Target, an actinomycete Activator of Hsp90 ATPase homologue 1/2-like C-terminal domain-containing protein: MSPTPTGRLFGDDLVLTRTFRAPIDDVWASLTEPDRTARWFGPWQGDAAPGRPIKVQMAQEEDQPWMDMTIDACERPRRLALSAVDDYGAWHLDLTLTETAGVTELRFTQHLTGKESVGEVGPGWEYYLDLLVASRDGTPAPTFDDYYPAMKEHFESQR

Starting binder, a 123-residue nanobody: QVQLVETGGGLVQAGGSLRLSCVASGGTVSNYDTGWFRQAPGKERDFVAGISRILGIIYYQDSVKGRFTISRDNAKNTVYLQMNSLKPEDTAVYYCKASNSGGSYSEEAVEVWGRGTLVTVSS

The site combines acidic loops with a hydrophobic patch. The target's Asp86, Asp87 and Tyr88 form a loop that meets all three binder CDRs, with Tyr88 resting against framework residues Phe37 and Phe47. The binder's CDR2 covers target Met58, Met67, Trp91 and Tyr128, while CDR1 also reaches the loop carrying target Glu62 and Asp63.

Numbering is sequential along each chain and follows no antibody scheme. All structures and binding effects here are computed predictions, not experimental results.

## Round 1: S99G

With S99G in CDR3, the modelled interface improves, and this becomes the baseline. The serine's hydrogen bond to target Asp87 disappears, but that aspartate gains a salt bridge with binder Lys97 and a hydrogen bond to the backbone of binder Ser101. Removing the side chain may let these neighbours settle around the carboxylate.

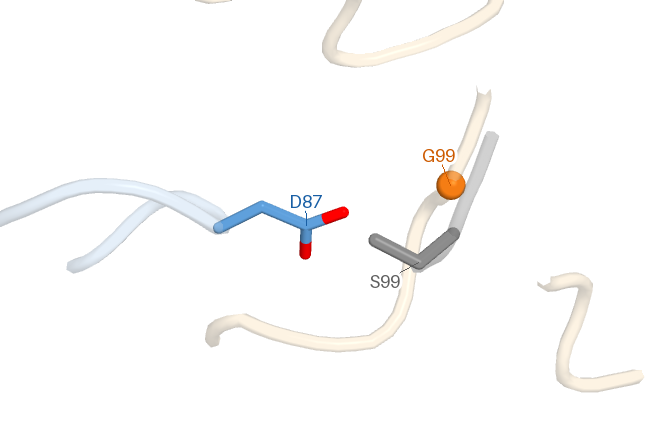
S99G beside target Asp87, with the old side chain in gray, the new residue in orange and the target in blue. Here and below, any dashes link polar atoms that lie close in one sampled model; the text goes by what most predictions agree on, which may be fewer bonds.

## Round 2: T34N/S101G

T34N/S101G leaves computed binding about level, so neither mutation is kept. In CDR1, position 34 loses its backbone hydrogen bond to target Tyr88. In CDR3, Gly101 retains the backbone bond to target Asp87 but lacks the serine's side-chain bond. The contacts do not explain why these losses are tolerated.

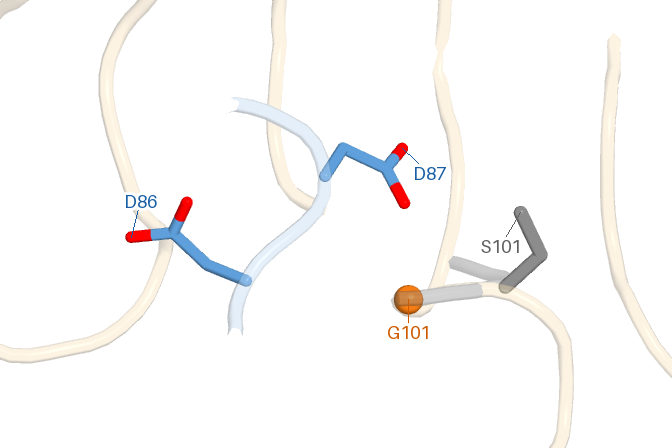
S101G with target Asp86 and Asp87.

## Round 3: G103E

G103E makes little difference to the modelled interface and is not retained. The CDR3 glycine only grazes target Asp68 and Val85, and the glutamate only grazes target Trp66, so the new charge apparently finds no partner.

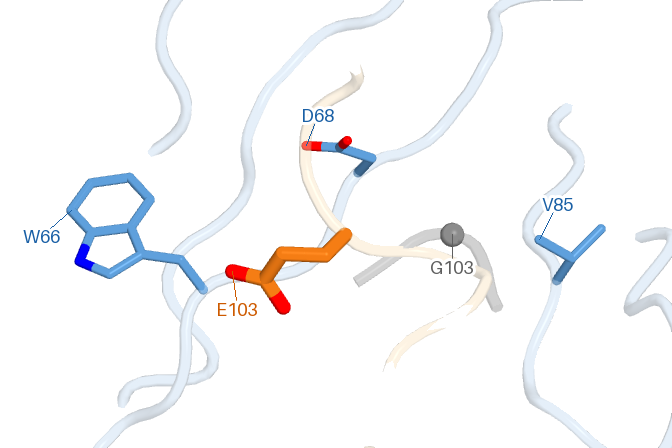
G103E with target Trp66, Asp68 and Val85.

## Round 4: Y105S

Computed binding goes up with Y105S, which joins the baseline. The CDR3 tyrosine lies against target Lys55, whereas serine hydrogen-bonds to both Lys55 and Asp68 on the target's strands. Binder Ser104 also gains contact with target Trp66, and the backbone of binder Leu55 bonds to target Glu61. A small polar residue seems to suit this charged surface better than a bulky ring.

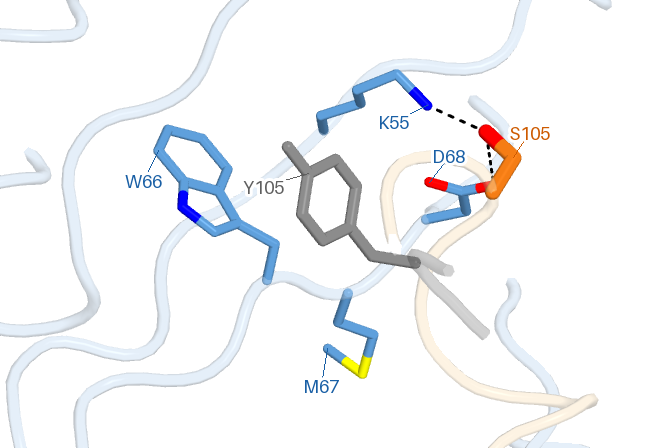
Y105S with target Lys55, Trp66, Met67 and Asp68.

## Round 5: I57L/S104K

Under I57L/S104K the modelled interface deteriorates, and the baseline stands. In CDR2, leucine touches the same target residues as isoleucine: Trp91, Glu116 and Val121. In CDR3, lysine trades the serine's contact with target Trp66 for a salt bridge to Asp68. Meanwhile, binder Ile54 loses contact with target Met58 and Pro65, and binder Leu55 loses its bond to Glu61. These losses may outweigh the salt bridge, though this round cannot separate the two mutations.

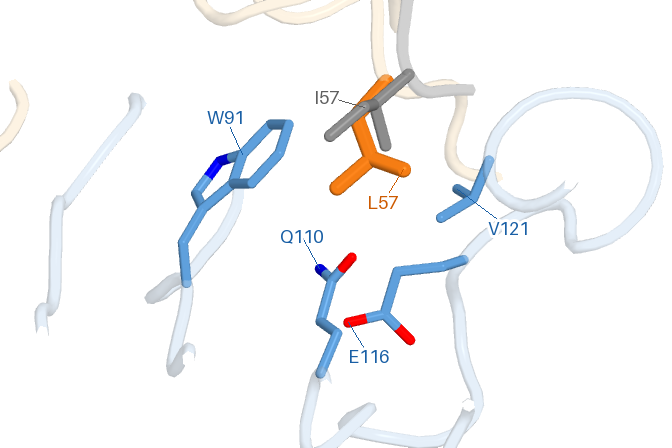
I57L with target Trp91, Gln110, Glu116 and Val121.

## Round 6: S30N

After S30N, computed binding is essentially unchanged, and serine stays. Asparagine turns a faint CDR1 contact with target Glu62 into a hydrogen bond, perhaps worth little more than the bonds to water it replaces.

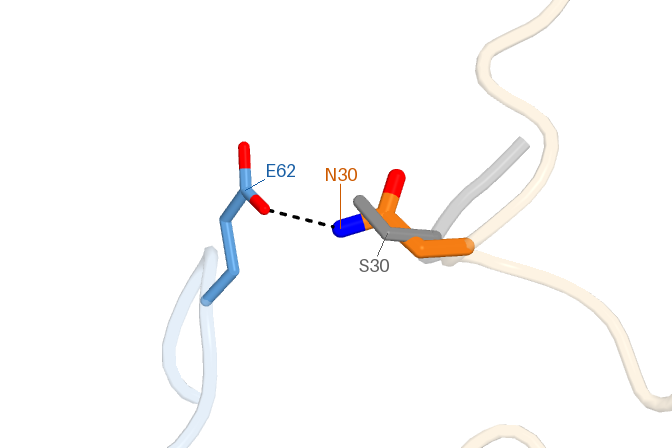
S30N with target Glu62.

## Round 7: I57L/I58T

I57L/I58T improves the modelled interface greatly, and both mutations enter the baseline. Binder Leu57 keeps target Trp91 and Val121 and exchanges Glu116 for Glu120. At binder position 58, isoleucine pairs backbone to backbone with target Ser117 and leans on Glu120; threonine instead hydrogen-bonds to Glu120 through both backbone and side chain. Binder Leu55 also gains target Gly124 while leaving Trp125.

A hydroxyl plausibly suits this helical glutamate better than a hydrocarbon does. Neither mutation is tested alone, however, so the credit belongs to the pair.

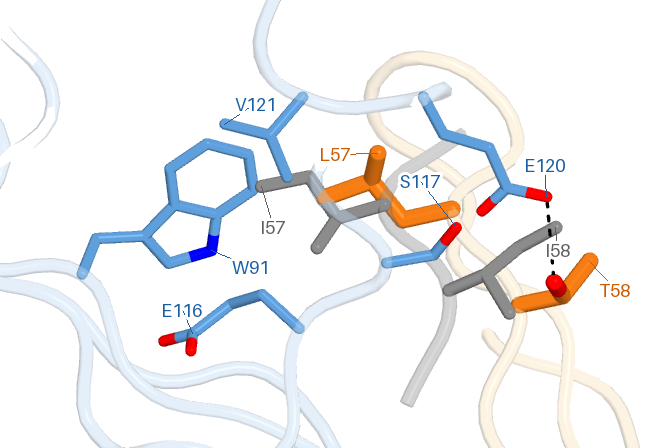
I57L/I58T with target Trp91, Glu116, Ser117, Glu120 and Val121.

## Round 8: D33S/S105L

Computed binding goes down sharply with D33S/S105L, and the pair is dropped. Binder Asp33 fits against target Asp86, Asp87 and Tyr88 despite the like charges, while serine holds only Asp87. Binder position 105, which in the current baseline rests on target Trp66, gives that up as leucine for a backbone bond to Asp68. Binder Arg53 also loses its hold on target Pro65 and Trp66. Any relief of repulsion seems outweighed, but either mutation could be responsible.

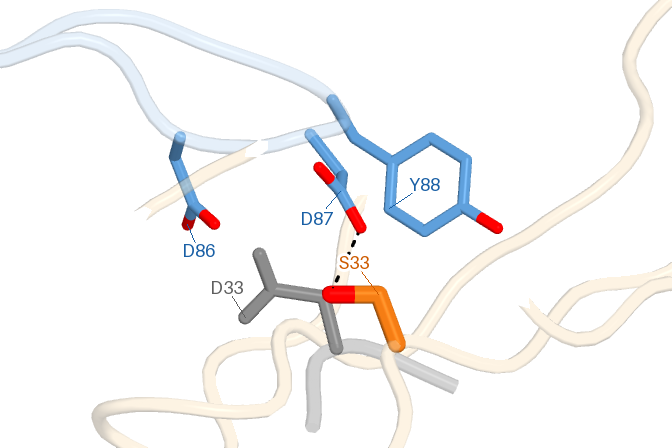
D33S with target Asp86, Asp87 and Tyr88.

## Round 9: L55F/S101D

The modelled interface deteriorates with L55F/S101D, so the baseline holds. Phenylalanine preserves the leucine's contacts with target Glu61, Gly124 and Tyr128 and adds Trp91 and Trp125. Binder Asp101 keeps the backbone bond to target Asp87 but replaces the serine's side-chain bond with a nearby negative charge. Repulsion is a reasonable suspect, although the phenylalanine's own effect is unknown.

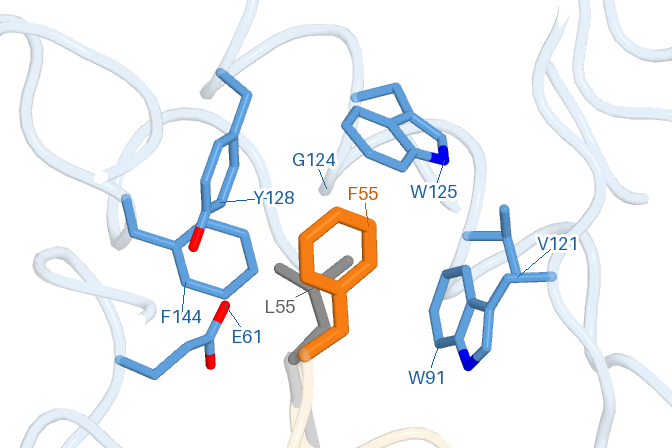
L55F with target residues including Glu61, Trp91, Gly124, Trp125 and Tyr128.

## Round 10: S104K

With S104K alone, computed binding goes down, and the mutation is discarded. The serine's backbone bond to target Lys55 is lost, the new lysine merely brushes target Trp66, and binder Ser105 no longer rests on that ring. Both designs carrying Lys104 fare worse, suggesting that its long side chain unsettles this part of CDR3.

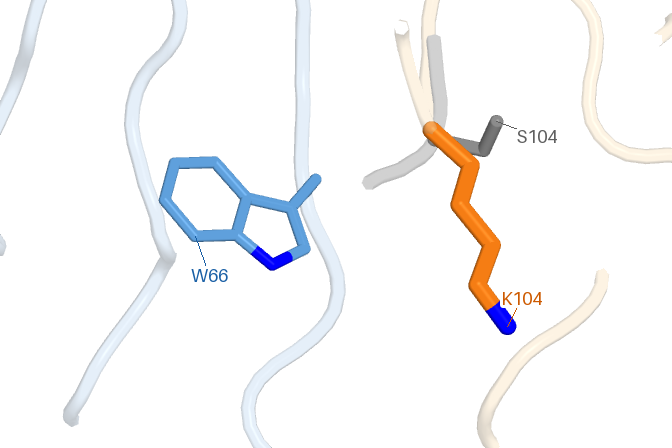
S104K with target Trp66.

## Round 11: G103Q

G103Q makes the modelled interface deteriorate severely and is not kept. Where glycine makes only faint contact, glutamine pairs its backbone with that of target Asp68 and presses on Asp86. Elsewhere, binder Arg53 loses its bond to target Trp66, and binder Leu57 loses target Glu120. Since the similarly sized glutamate is tolerated on an earlier baseline, bulk alone is an unlikely explanation; the way glutamine lodges against the target may shift the other loops.

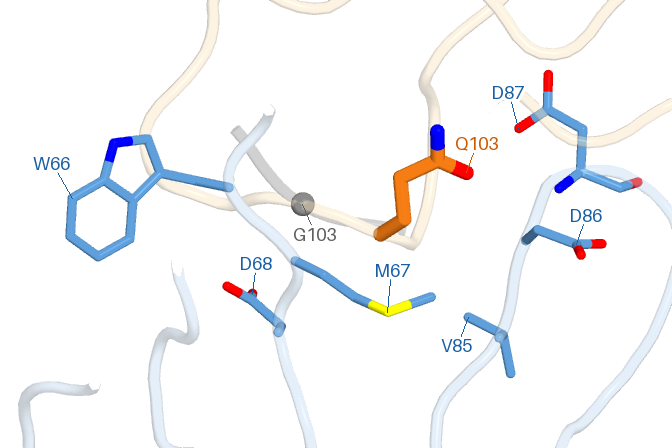
G103Q with target Trp66, Met67, Asp68, Val85, Asp86 and Asp87.

## Round 12: I54S

I54S sends computed binding steeply down, and isoleucine stays. This CDR2 side chain spans target Met58, Glu61, Met67 and Trp91, while serine reaches only Met67. The likely cost is a largely hydrophobic patch left unfilled, which new hydrogen bonds elsewhere do not offset.

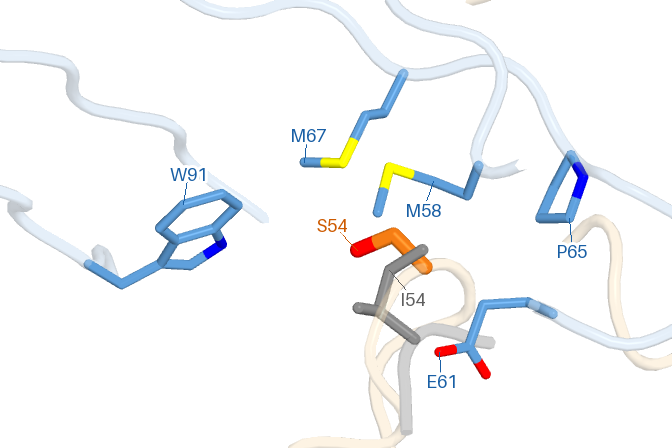
I54S with target Met58, Glu61, Pro65, Met67 and Trp91.

## Round 13: G102N

With G102N the modelled interface deteriorates greatly, leaving the baseline as it is. The CDR3 glycine makes a backbone-to-backbone hydrogen bond with target Asp68. Asparagine substitutes side-chain bonds to the backbone of target Asp68 and Val85, and binder Ser105 loses target Trp66. Glycine probably allows a close main-chain approach that asparagine obstructs.

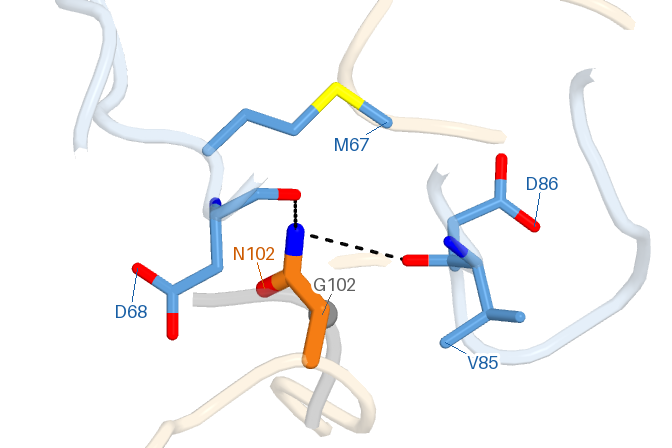
G102N with target Met67, Asp68, Val85 and Asp86.

## Round 14: N31R

Computed binding holds roughly steady with N31R, which is not carried forward. The CDR1 asparagine hardly reaches target Asp63 and Pro65, whereas arginine bonds to the Asp63 backbone. Binder Ser104 loses its bond to target Lys55, so gains and losses may cancel.

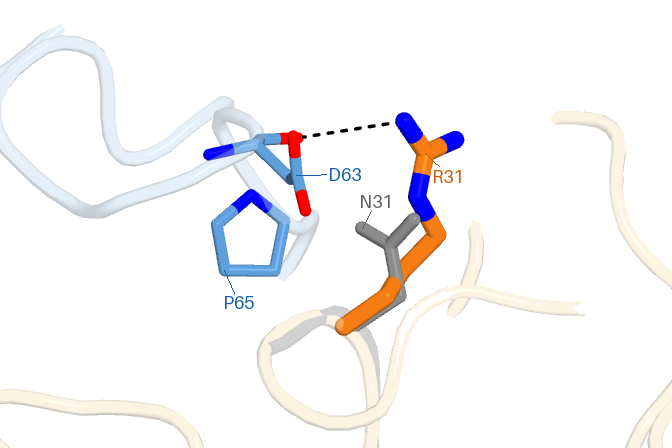
N31R with target Asp63 and Pro65.

## Round 15: L57V/S105A

Under L57V/S105A, computed binding goes down by a large margin, and neither mutation is kept. The shorter valine retains target Val121 but loses Trp91 and Glu120. Alanine exchanges the serine's contact with target Trp66 for a backbone bond to Asp68, and binder Arg53 loses target Pro65 and Trp66. The same changes accompany S105L in round 8, so the missing hydroxyl may matter alongside the reduced CDR2 packing.

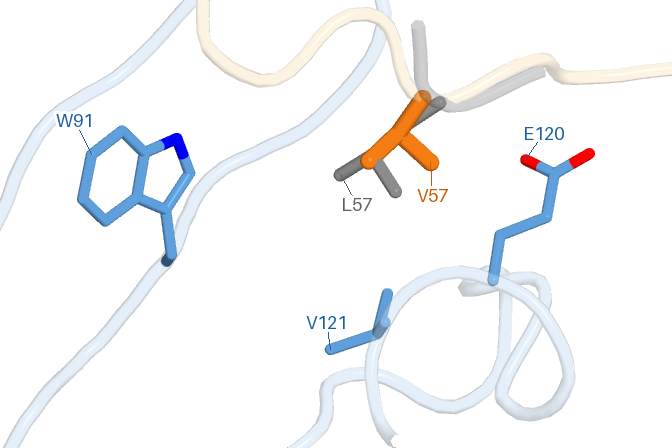
L57V with target Trp91, Glu120 and Val121.

## The resulting design

The best design is the round 7 baseline, I57L/I58T/S99G/Y105S. Its computed binding is far above that of the start, and its interface is predicted with confidence.

Final sequence: QVQLVETGGGLVQAGGSLRLSCVASGGTVSNYDTGWFRQAPGKERDFVAGISRILGLTYYQDSVKGRFTISRDNAKNTVYLQMNSLKPEDTAVYYCKAGNSGGSSSEEAVEVWGRGTLVTVSS

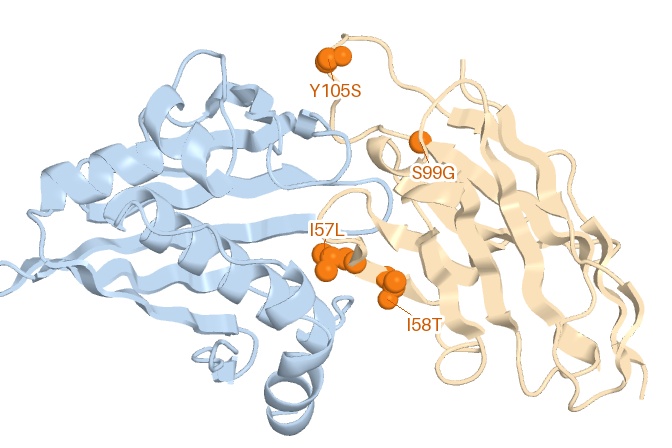
The final complex, with the target in pale blue, the binder in pale orange and side chains that differ from the start as orange spheres.

## What this target wants

The predictions favor a CDR2 that is hydrophobic at positions 54, 55 and 57 and polar at 58. Binder Ile54, against target Met58, Met67 and Trp91, has the most direct support. Binder Leu55 covers target Gly124 and Tyr128, and the binder's Leu57 and Thr58 are best kept together for packing on target Trp91 and Val121 and hydrogen bonding to Glu120.

In CDR3, they favor small residues: glycine at 99, 102 and 103, and serine at 104 and 105, beside target Lys55, Trp66 and Asp68. Binder Lys97 and Ser101 offer target Asp87 a positive charge and hydrogen bonds, although the Ser101 hydroxyl appears dispensable. Binder Asp33, Phe37 and Phe47 surround target Tyr88; the two phenylalanines remain untested.

Single mutations argue against serine at binder position 54, asparagine at 102, glutamine at 103 and lysine at 104. Paired mutations caution, less firmly, against shortening Leu57, placing an acid at 101, or replacing Asp33 or Ser105. Extra hydrogen bonds from binder positions 30 and 31 bring no clear predicted gain, and any new contact should be weighed against those it displaces.